The binder covers a mixed surface on the radical SAM core domain of 4'-phospho-dehydrooxetanocin synthase from Priestia megaterium. A helical stretch offers leucines flanked by charged side chains, and beside it lie a tyrosine, a phenylalanine and several methionines. Every effect reported here rests on a model's assessment of a predicted interface, so structures and outcomes alike are computed rather than measured.

Target sequence: SKFRGALTLETSRGCDYSRCTFCPRDHKLRSWRPLSVEQTLKQLDDILRAGKHFNIKPHIYMADEEFIGELPNGTEAQRIIDICEGLLKREEKIKFDFAARADSVYEPKRTKEWNVERLKMWHYCALAGADRIFIGVESGSNQQLKRYGKGTTSEQNIIALRLVSALGINLRIGFIMFDQLMKGLDNLKENLDFLERTDALMKPIDIGDMTYEELYDKLLNDKEFIEKHKTGKPVYTIVSYMLASME

Starting minibinder, 69 residues: EKIELNLPLEKLNGSEEEVIKFIKEYLEEQAKRGYEEVIITYTLKNGKKYRQRMLKKGDKVEITTEQLN

Modelled complex:
Amino acid sequence: SKFRGALTLETSRGCDYSRCTFCPRDHKLRSWRPLSVEQTLKQLDDILRAGKHFNIKPHIYMADEEFIGELPNGTEAQRIIDICEGLLKREEKIKFDFAARADSVYEPKRTKEWNVERLKMWHYCALAGADRIFIGVESGSNQQLKRYGKGTTSEQNIIALRLVSALGINLRIGFIMFDQLMKGLDNLKENLDFLERTDALMKPIDIGDMTYEELYDKLLNDKEFIEKHKTGKPVYTIVSYMLASME
Amino acid sequence: EKIELNLPLEKLNGSEEEVIKFIKEYLEEQAKRGYEEVIITYTLKNGKKYRQRMLKKGDKVEITTEQLN
Repeated sequence: SKFRGALTLETSRGCDYSRCTFCPRDHKLRSWRPLSVEQTLKQLDDILRAGKHFNIKPHIYMADEEFIGELPNGTEAQRIIDICEGLLKREEKIKFDFAARADSVYEPKRTKEWNVERLKMWHYCALAGADRIFIGVESGSNQQLKRYGKGTTSEQNIIALRLVSALGINLRIGFIMFDQLMKGLDNLKENLDFLERTDALMKPIDIGDMTYEELYDKLLNDKEFIEKHKTGKPVYTIVSYMLASME
Repeated sequence: EKIELNLPLEKLNGSEEEVIKFIKEYLEEQAKRGYEEVIITYTLKNGKKYRQRMLKKGDKVEITTEQLN
């Protein structure tokens, strides 16, 4: 319908620079402060009730700049899990989407335990209705990723896509195929190789009796498991937009 | 496996000949990696549109280049 509205919620809000003591100078204009779990669930209930009154489908866009975020004591994953548990207690199912960085899924500089807890968090998102999630990949070239300041690698991006897709979450990415700073065609080859990878997009996996650690290990290290569960679809099938531009 | 890509190369600096050669060499490499069919379609800065295709049947590899406009 041309009058179909979209439900939008911010579960965290920026604040003025004076309240952020650990941000760089250029991030002091906005600091990240989440709503409490209780406040978030109350606002979700309110907006869903209003949406139902106006016959709007229960799909919520989380308009946060960073929905997951990062808390000083490392409890952001538990916050998201708690929100998802609240959503799961609802009688009516919902859908919701947000944007996330690839390193919010998989960060090799963190411990295995940290990464396994992230997989658990993403699984709770999947169970609670997360769908059409945008993952900030941007490039399959380590040279481009470094120039963009992403802090991620091409293989890290592949693993992040694998972990989230395996949980049954539909994914979208944006991609910068070419920019004016590319020297020669080697960067283009790196992007082509990335976009044709068929081992990044998994069929939904029923965890069954596996622990999250077991699933994590299999999705990172078990080549036969990956081959058995891959969709065979290349990465380019989830590209929402492709750019040939750069500052 | 079959791969089909559309590439936005309108802003790529380089001669038409250099890009066609690069894509051909890339397709040859994909055949060695075991892909059976790879199709790459692209538009160059000069407005010309190409489709380059690798098709592997057994030990034989065929690579074609077709101008679309």

Each mutant is built on the template, meaning the best design so far.

## Tyr26→Trp

Tyr26, on the binder's helix, lies against target Lys189 and Leu192 and hydrogen bonds to Asp193 and Glu196. Tryptophan here is predicted to leave the complex about as stable as before, so the template stays. The model cannot place this mutant reliably, which leaves the larger ring's contacts unknown.

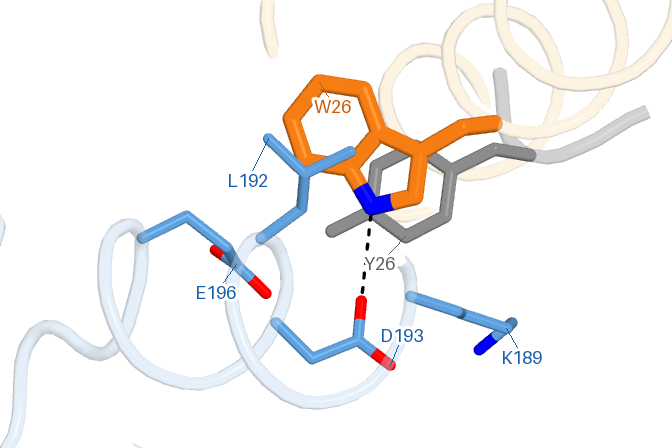
Tyr26→Trp, with the old side chain in gray, the new one in orange, and target Lys189, Leu192, Asp193 and Glu196 in blue. Only one of the repeated predictions is pictured each time, with dashes for its possible hydrogen bonds; only those that persist from model to model count as bonds in the text.

## Pro8→Phe/Phe22→Asp

Pro8, on the binder's first strand, touches target Met177, Met242 and Ala244. Phe22, on the binder's helix, nestles among target Leu185, Leu188, Lys189 and Leu192. Judged against the template, the pair confers diminished predicted binding and is dropped. No dependable pose emerges. A carboxylate among leucines is probably costly, but this mutant cannot separate the two effects.

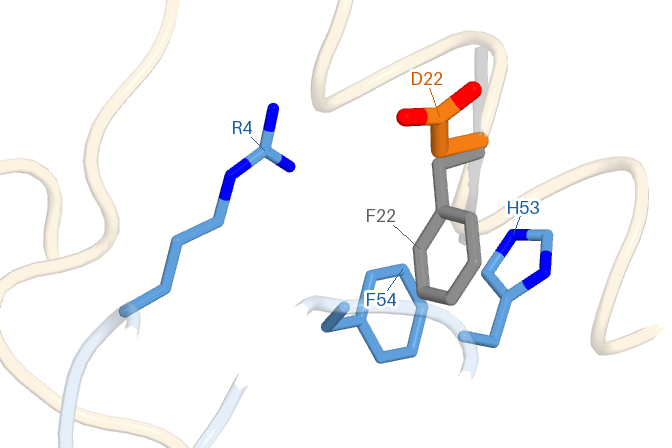
Phe22→Asp, with the old binder laid onto the new pose and target Arg4, His53 and Phe54 drawn.

## Lys11→Leu

Lys11 sits in a binder loop and leans on target Phe178. The model suggests that leucine leaves affinity lower than before, so lysine stays. The mutant's placement is uncertain, though a branched, greasy side chain may suit this spot less than a flexible one with a charged tip.

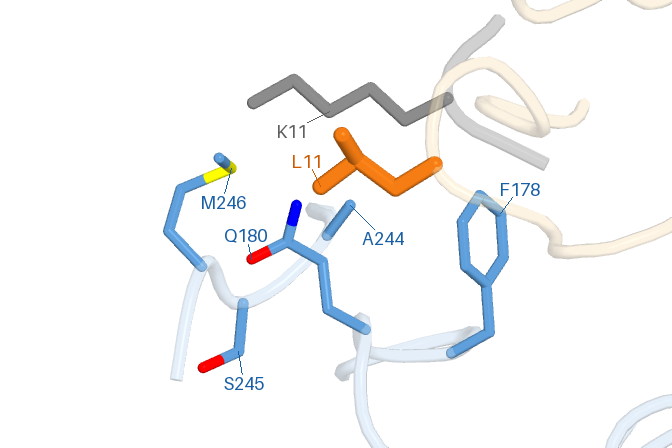
Lys11→Leu with target Phe178, Gln180, Ala244, Ser245 and Met246.

## Asn6→Phe

Asn6, on the binder's first strand, only grazes target Met242. The computed outcome of phenylalanine here is an essentially unchanged complex, and the mutation is not kept. Phe6 makes a backbone hydrogen bond to target Tyr236, which needs no aromatic ring. Neighboring binder residues gain some contacts and lose others, perhaps canceling out.

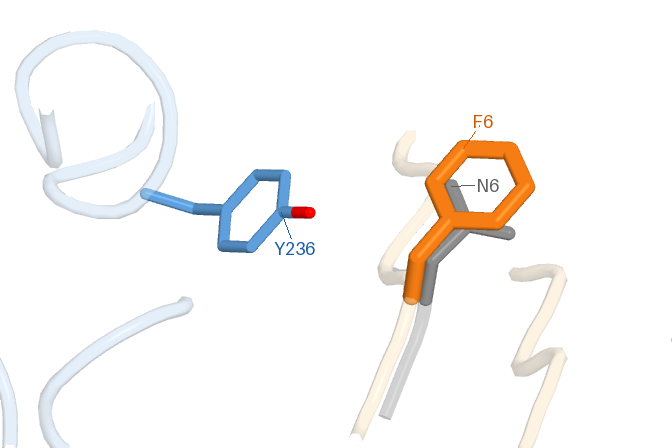
Asn6→Phe beside target Tyr236.

## Ile23→Phe/Tyr35→Arg

Ile23, on the binder's helix, scarcely reaches target Leu192, while binder loop residue Tyr35 rests on target Glu196. Against the template, the pair confers slightly improved predicted binding, and both mutations carry forward. Phe23 now presses on Leu192, and Arg35 hydrogen bonds to the backbone of Glu196. Fuller packing or a positive charge near an acidic patch could be responsible, but neither is tested alone.

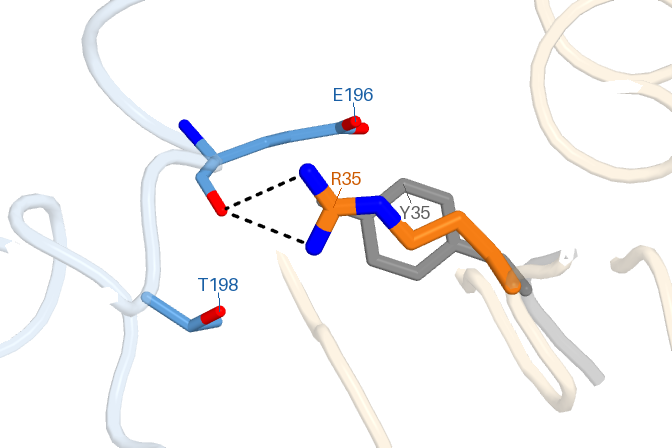
Tyr35→Arg with target Glu196 and Thr198.

## Pro8→Ile

In the new template, binder Pro8 fits against target Met242 and Ala244. Isoleucine leaves modelled affinity lower than before and is set aside. There is no trustworthy pose to inspect, but proline's compact ring and restricted backbone may matter more here than hydrophobic bulk.

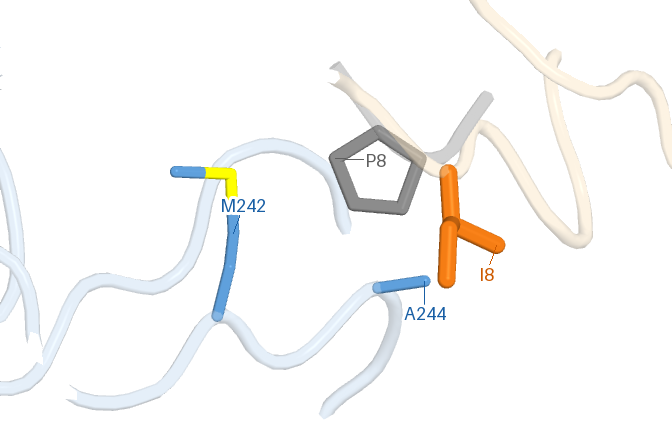
Pro8→Ile with target Met242 and Ala244.

## Tyr26→Trp alongside Phe23 and Arg35

Binder Tyr26 now contacts target Lys189, Leu192 and Glu196, hydrogen bonding to Glu196 and the Leu192 backbone. Tryptophan is predicted to stabilize this complex, and the mutant becomes the template. Trp26 covers Leu192 and Glu196 and hydrogen bonds to target Asp193. An indole, broad but able to donate a hydrogen bond, plausibly suits this border between greasy and acidic surface. The same mutation is neutral in the starting design, so its benefit seems to depend on Phe23, Arg35 or both.

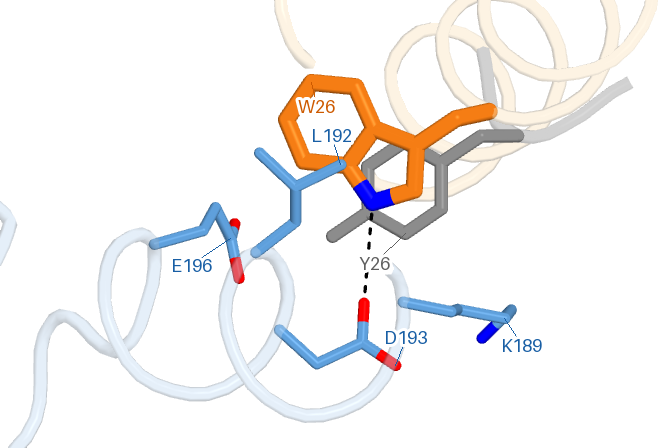
Tyr26→Trp with target Lys189, Leu192, Asp193 and Glu196.

## Leu5→Phe

Leu5, on the binder's first strand, touches target Tyr236. Judged against the template, phenylalanine confers improved predicted binding and is kept. Phe5 still meets Tyr236 and also reaches target Leu195 and Glu196, probably filling space that leucine leaves open. That apparently outweighs the loss of the hydrogen bond from binder Arg35 to the Glu196 backbone.

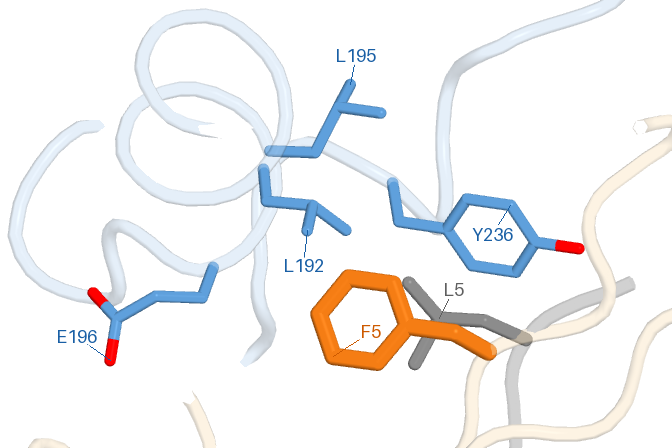
Leu5→Phe among target Leu192, Leu195, Glu196 and Tyr236.

## Glu29→Gln

Glu29, on the binder's helix, forms a salt bridge with target Lys189 but also lies near the negative charge of target Asp193. The model suggests that glutamine leaves affinity about where it was, so glutamate remains. Gln29 only brushes Lys189. Removing the charge takes away both an attraction and a repulsion, which may roughly balance.

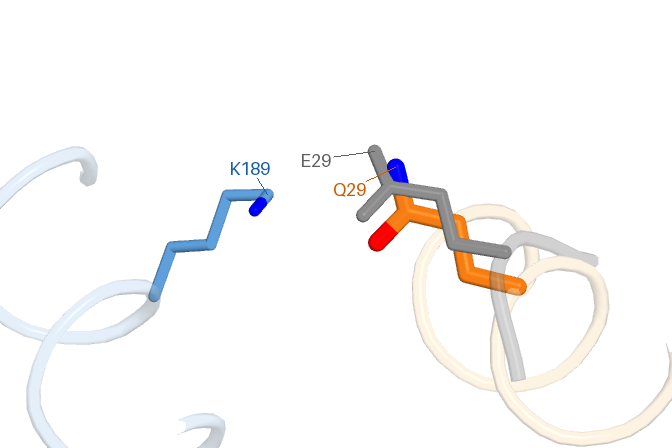
Glu29→Gln beside target Lys189.

## Asn6→Lys

In the current template, binder Asn6 makes a backbone hydrogen bond to target Tyr236. Lysine is predicted to stabilize the complex slightly and joins the template. The backbone bond persists, and binder Lys11 picks up a contact with target Gln180. Lys6 itself gains no partner, so the contacts offer no clear explanation.

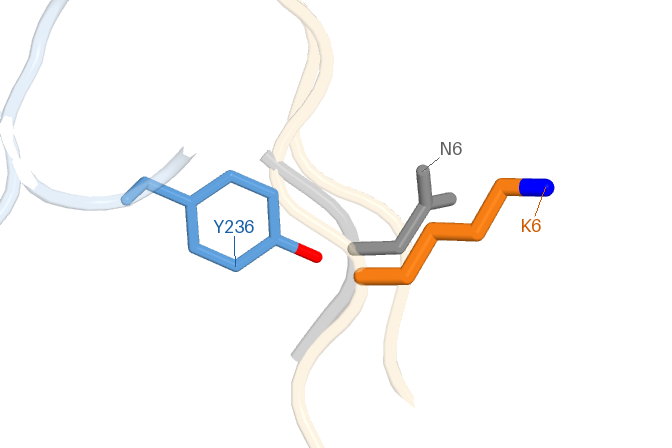
Asn6→Lys beside target Tyr236.

## Leu12→Met

Binder loop residue Leu12 rests on target Phe178 and Leu185. Compared with the template, methionine confers diminished predicted binding and is dropped. Met12 keeps those partners and extends to target Leu188, but binder Lys11 stops packing against target Phe178 and Gln180, and binder Ile3 leaves target Pro234. The longer side chain may buy its reach by displacing other parts of the binder.

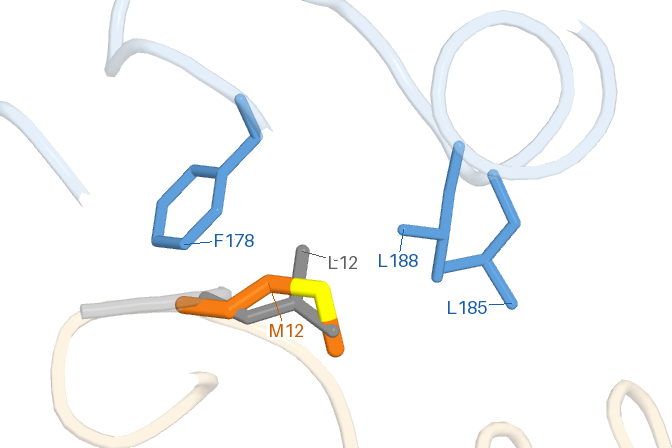
Leu12→Met with target Phe178, Leu185 and Leu188.

## Phe22→His

Binder Phe22 occupies the patch formed by target Leu185, Leu188, Lys189 and Leu192. The model suggests that histidine leaves affinity far lower than before, so phenylalanine stays. The mutant has no reliable placement. Its smaller, more polar ring is probably a poor partner for leucines, a reading consistent with the earlier mutant containing Asp22.

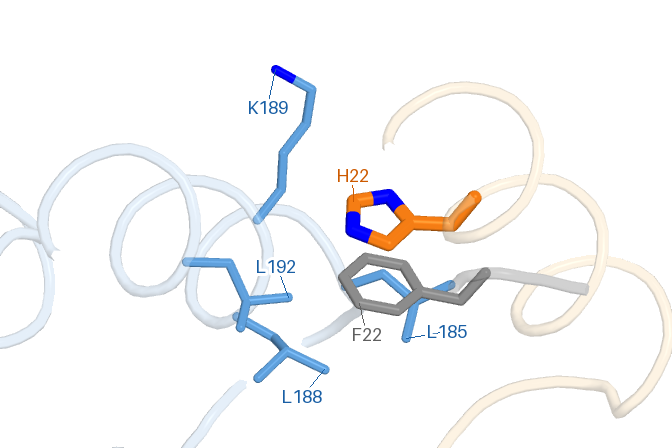
Phe22→His among target Leu185, Leu188, Lys189 and Leu192.

## Leu9→Ile

Leu9, in the loop after the binder's first strand, contacts target Phe178. Isoleucine is predicted to destabilize the complex greatly and is not kept. Ile9 still touches Phe178, but binder Pro8 loses target Ala244, and binder Lys11 loses its packing and backbone hydrogen bond with target Gln180. Branching closer to the backbone may reshape the loop, although contacts are gained elsewhere and the size of the drop is not fully explained.

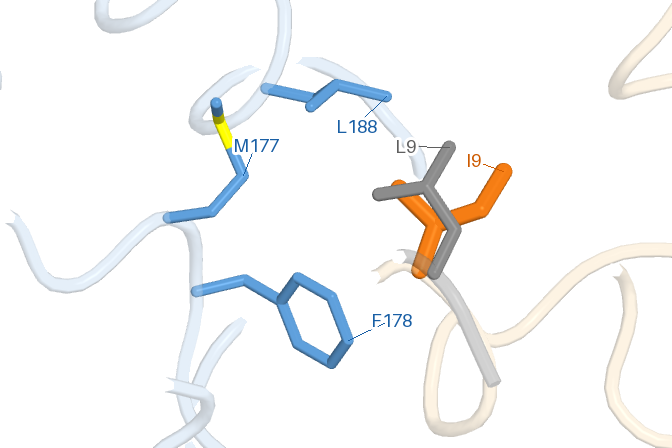
Leu9→Ile with target Met177, Phe178 and Leu188.

## Pro8→Ser

Binder Pro8 still sits against target Met242 and Ala244. Judged against the template, serine confers sharply diminished predicted binding, and proline is retained. Ser8 merely skims target Phe178 and Ala244, while binder Leu7 parts from target Met177 and binder Lys11 from target Gln180. Taken with the isoleucine result, this suggests that proline both fills its site and holds the neighboring backbone in shape.

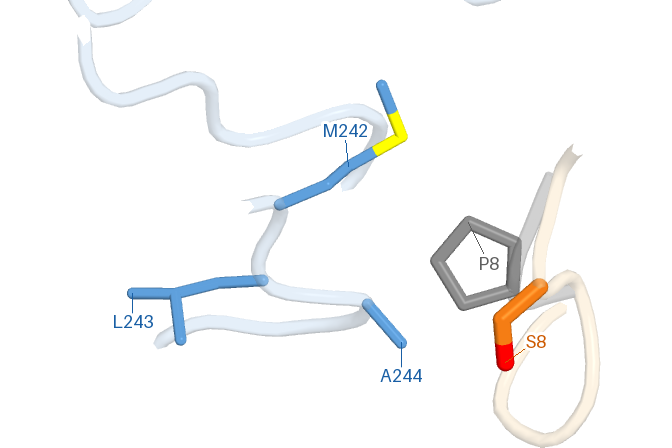
Pro8→Ser with target Met242, Leu243 and Ala244.

## Gly14→Lys

Gly14, in a binder loop, has no consistent contact with the target. The model suggests that lysine leaves affinity higher than before, and the mutation is kept. Lys14 lies along target Gly184 and Leu185, probably using its hydrocarbon stem to cover that surface. This seems to outweigh some losses: binder Leu12 leaves Leu185, and binder Lys11 gives up packing with target Gln180 and a salt bridge with target Glu247.

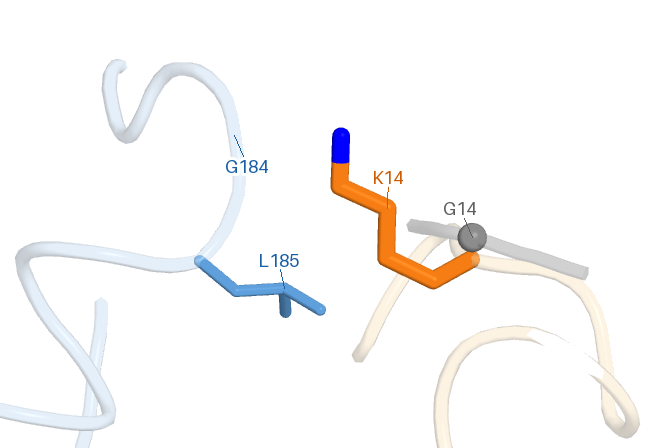
Gly14→Lys beside target Gly184 and Leu185.

## What the target wants

The best design overall carries Leu5→Phe/Asn6→Lys/Gly14→Lys/Ile23→Phe/Tyr26→Trp/Tyr35→Arg. It is predicted to bind far better than the start, with a confidently modelled interface.

Final sequence: EKIEFKLPLEKLNKSEEEVIKFFKEWLEEQAKRGREEVIITYTLKNGKKYRQRMLKKGDKVEITTEQLN

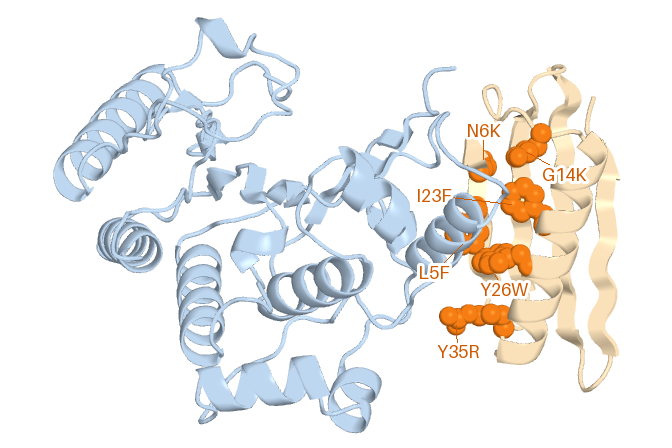
The whole final complex, with the target in pale blue, the binder in pale orange, and side chains that differ from the start as orange spheres.

The predictions favor aromatic side chains over the target's helical leucines. Binder Phe22 sits among target Leu185, Leu188 and Leu192, and binder Phe5 spans target Leu195 and Tyr236. Binder Trp26 covers Leu192 while hydrogen bonding to target Asp193, and is favored in the company of Phe23 and Arg35. Along the acidic edge, binder Arg33 and Arg35 form salt bridges with target Asp193 and Glu196, respectively.

Across the rest of the site, the predictions favor preserving the binder's shape: proline at 8 against target Met242, leucines at 9 and 12 against target Phe178, and lysine at 11 by target Gln180. A lysine at binder position 14 extends the covered surface. Position 6, which bonds through its backbone, is more tolerant, with a slight preference for lysine, and position 29 accepts glutamate or glutamine.

The changes to avoid, according to the model, are polar residues at binder position 22, replacements for Pro8, leucine at 11, and even conservative-looking swaps such as isoleucine at 9 or methionine at 12.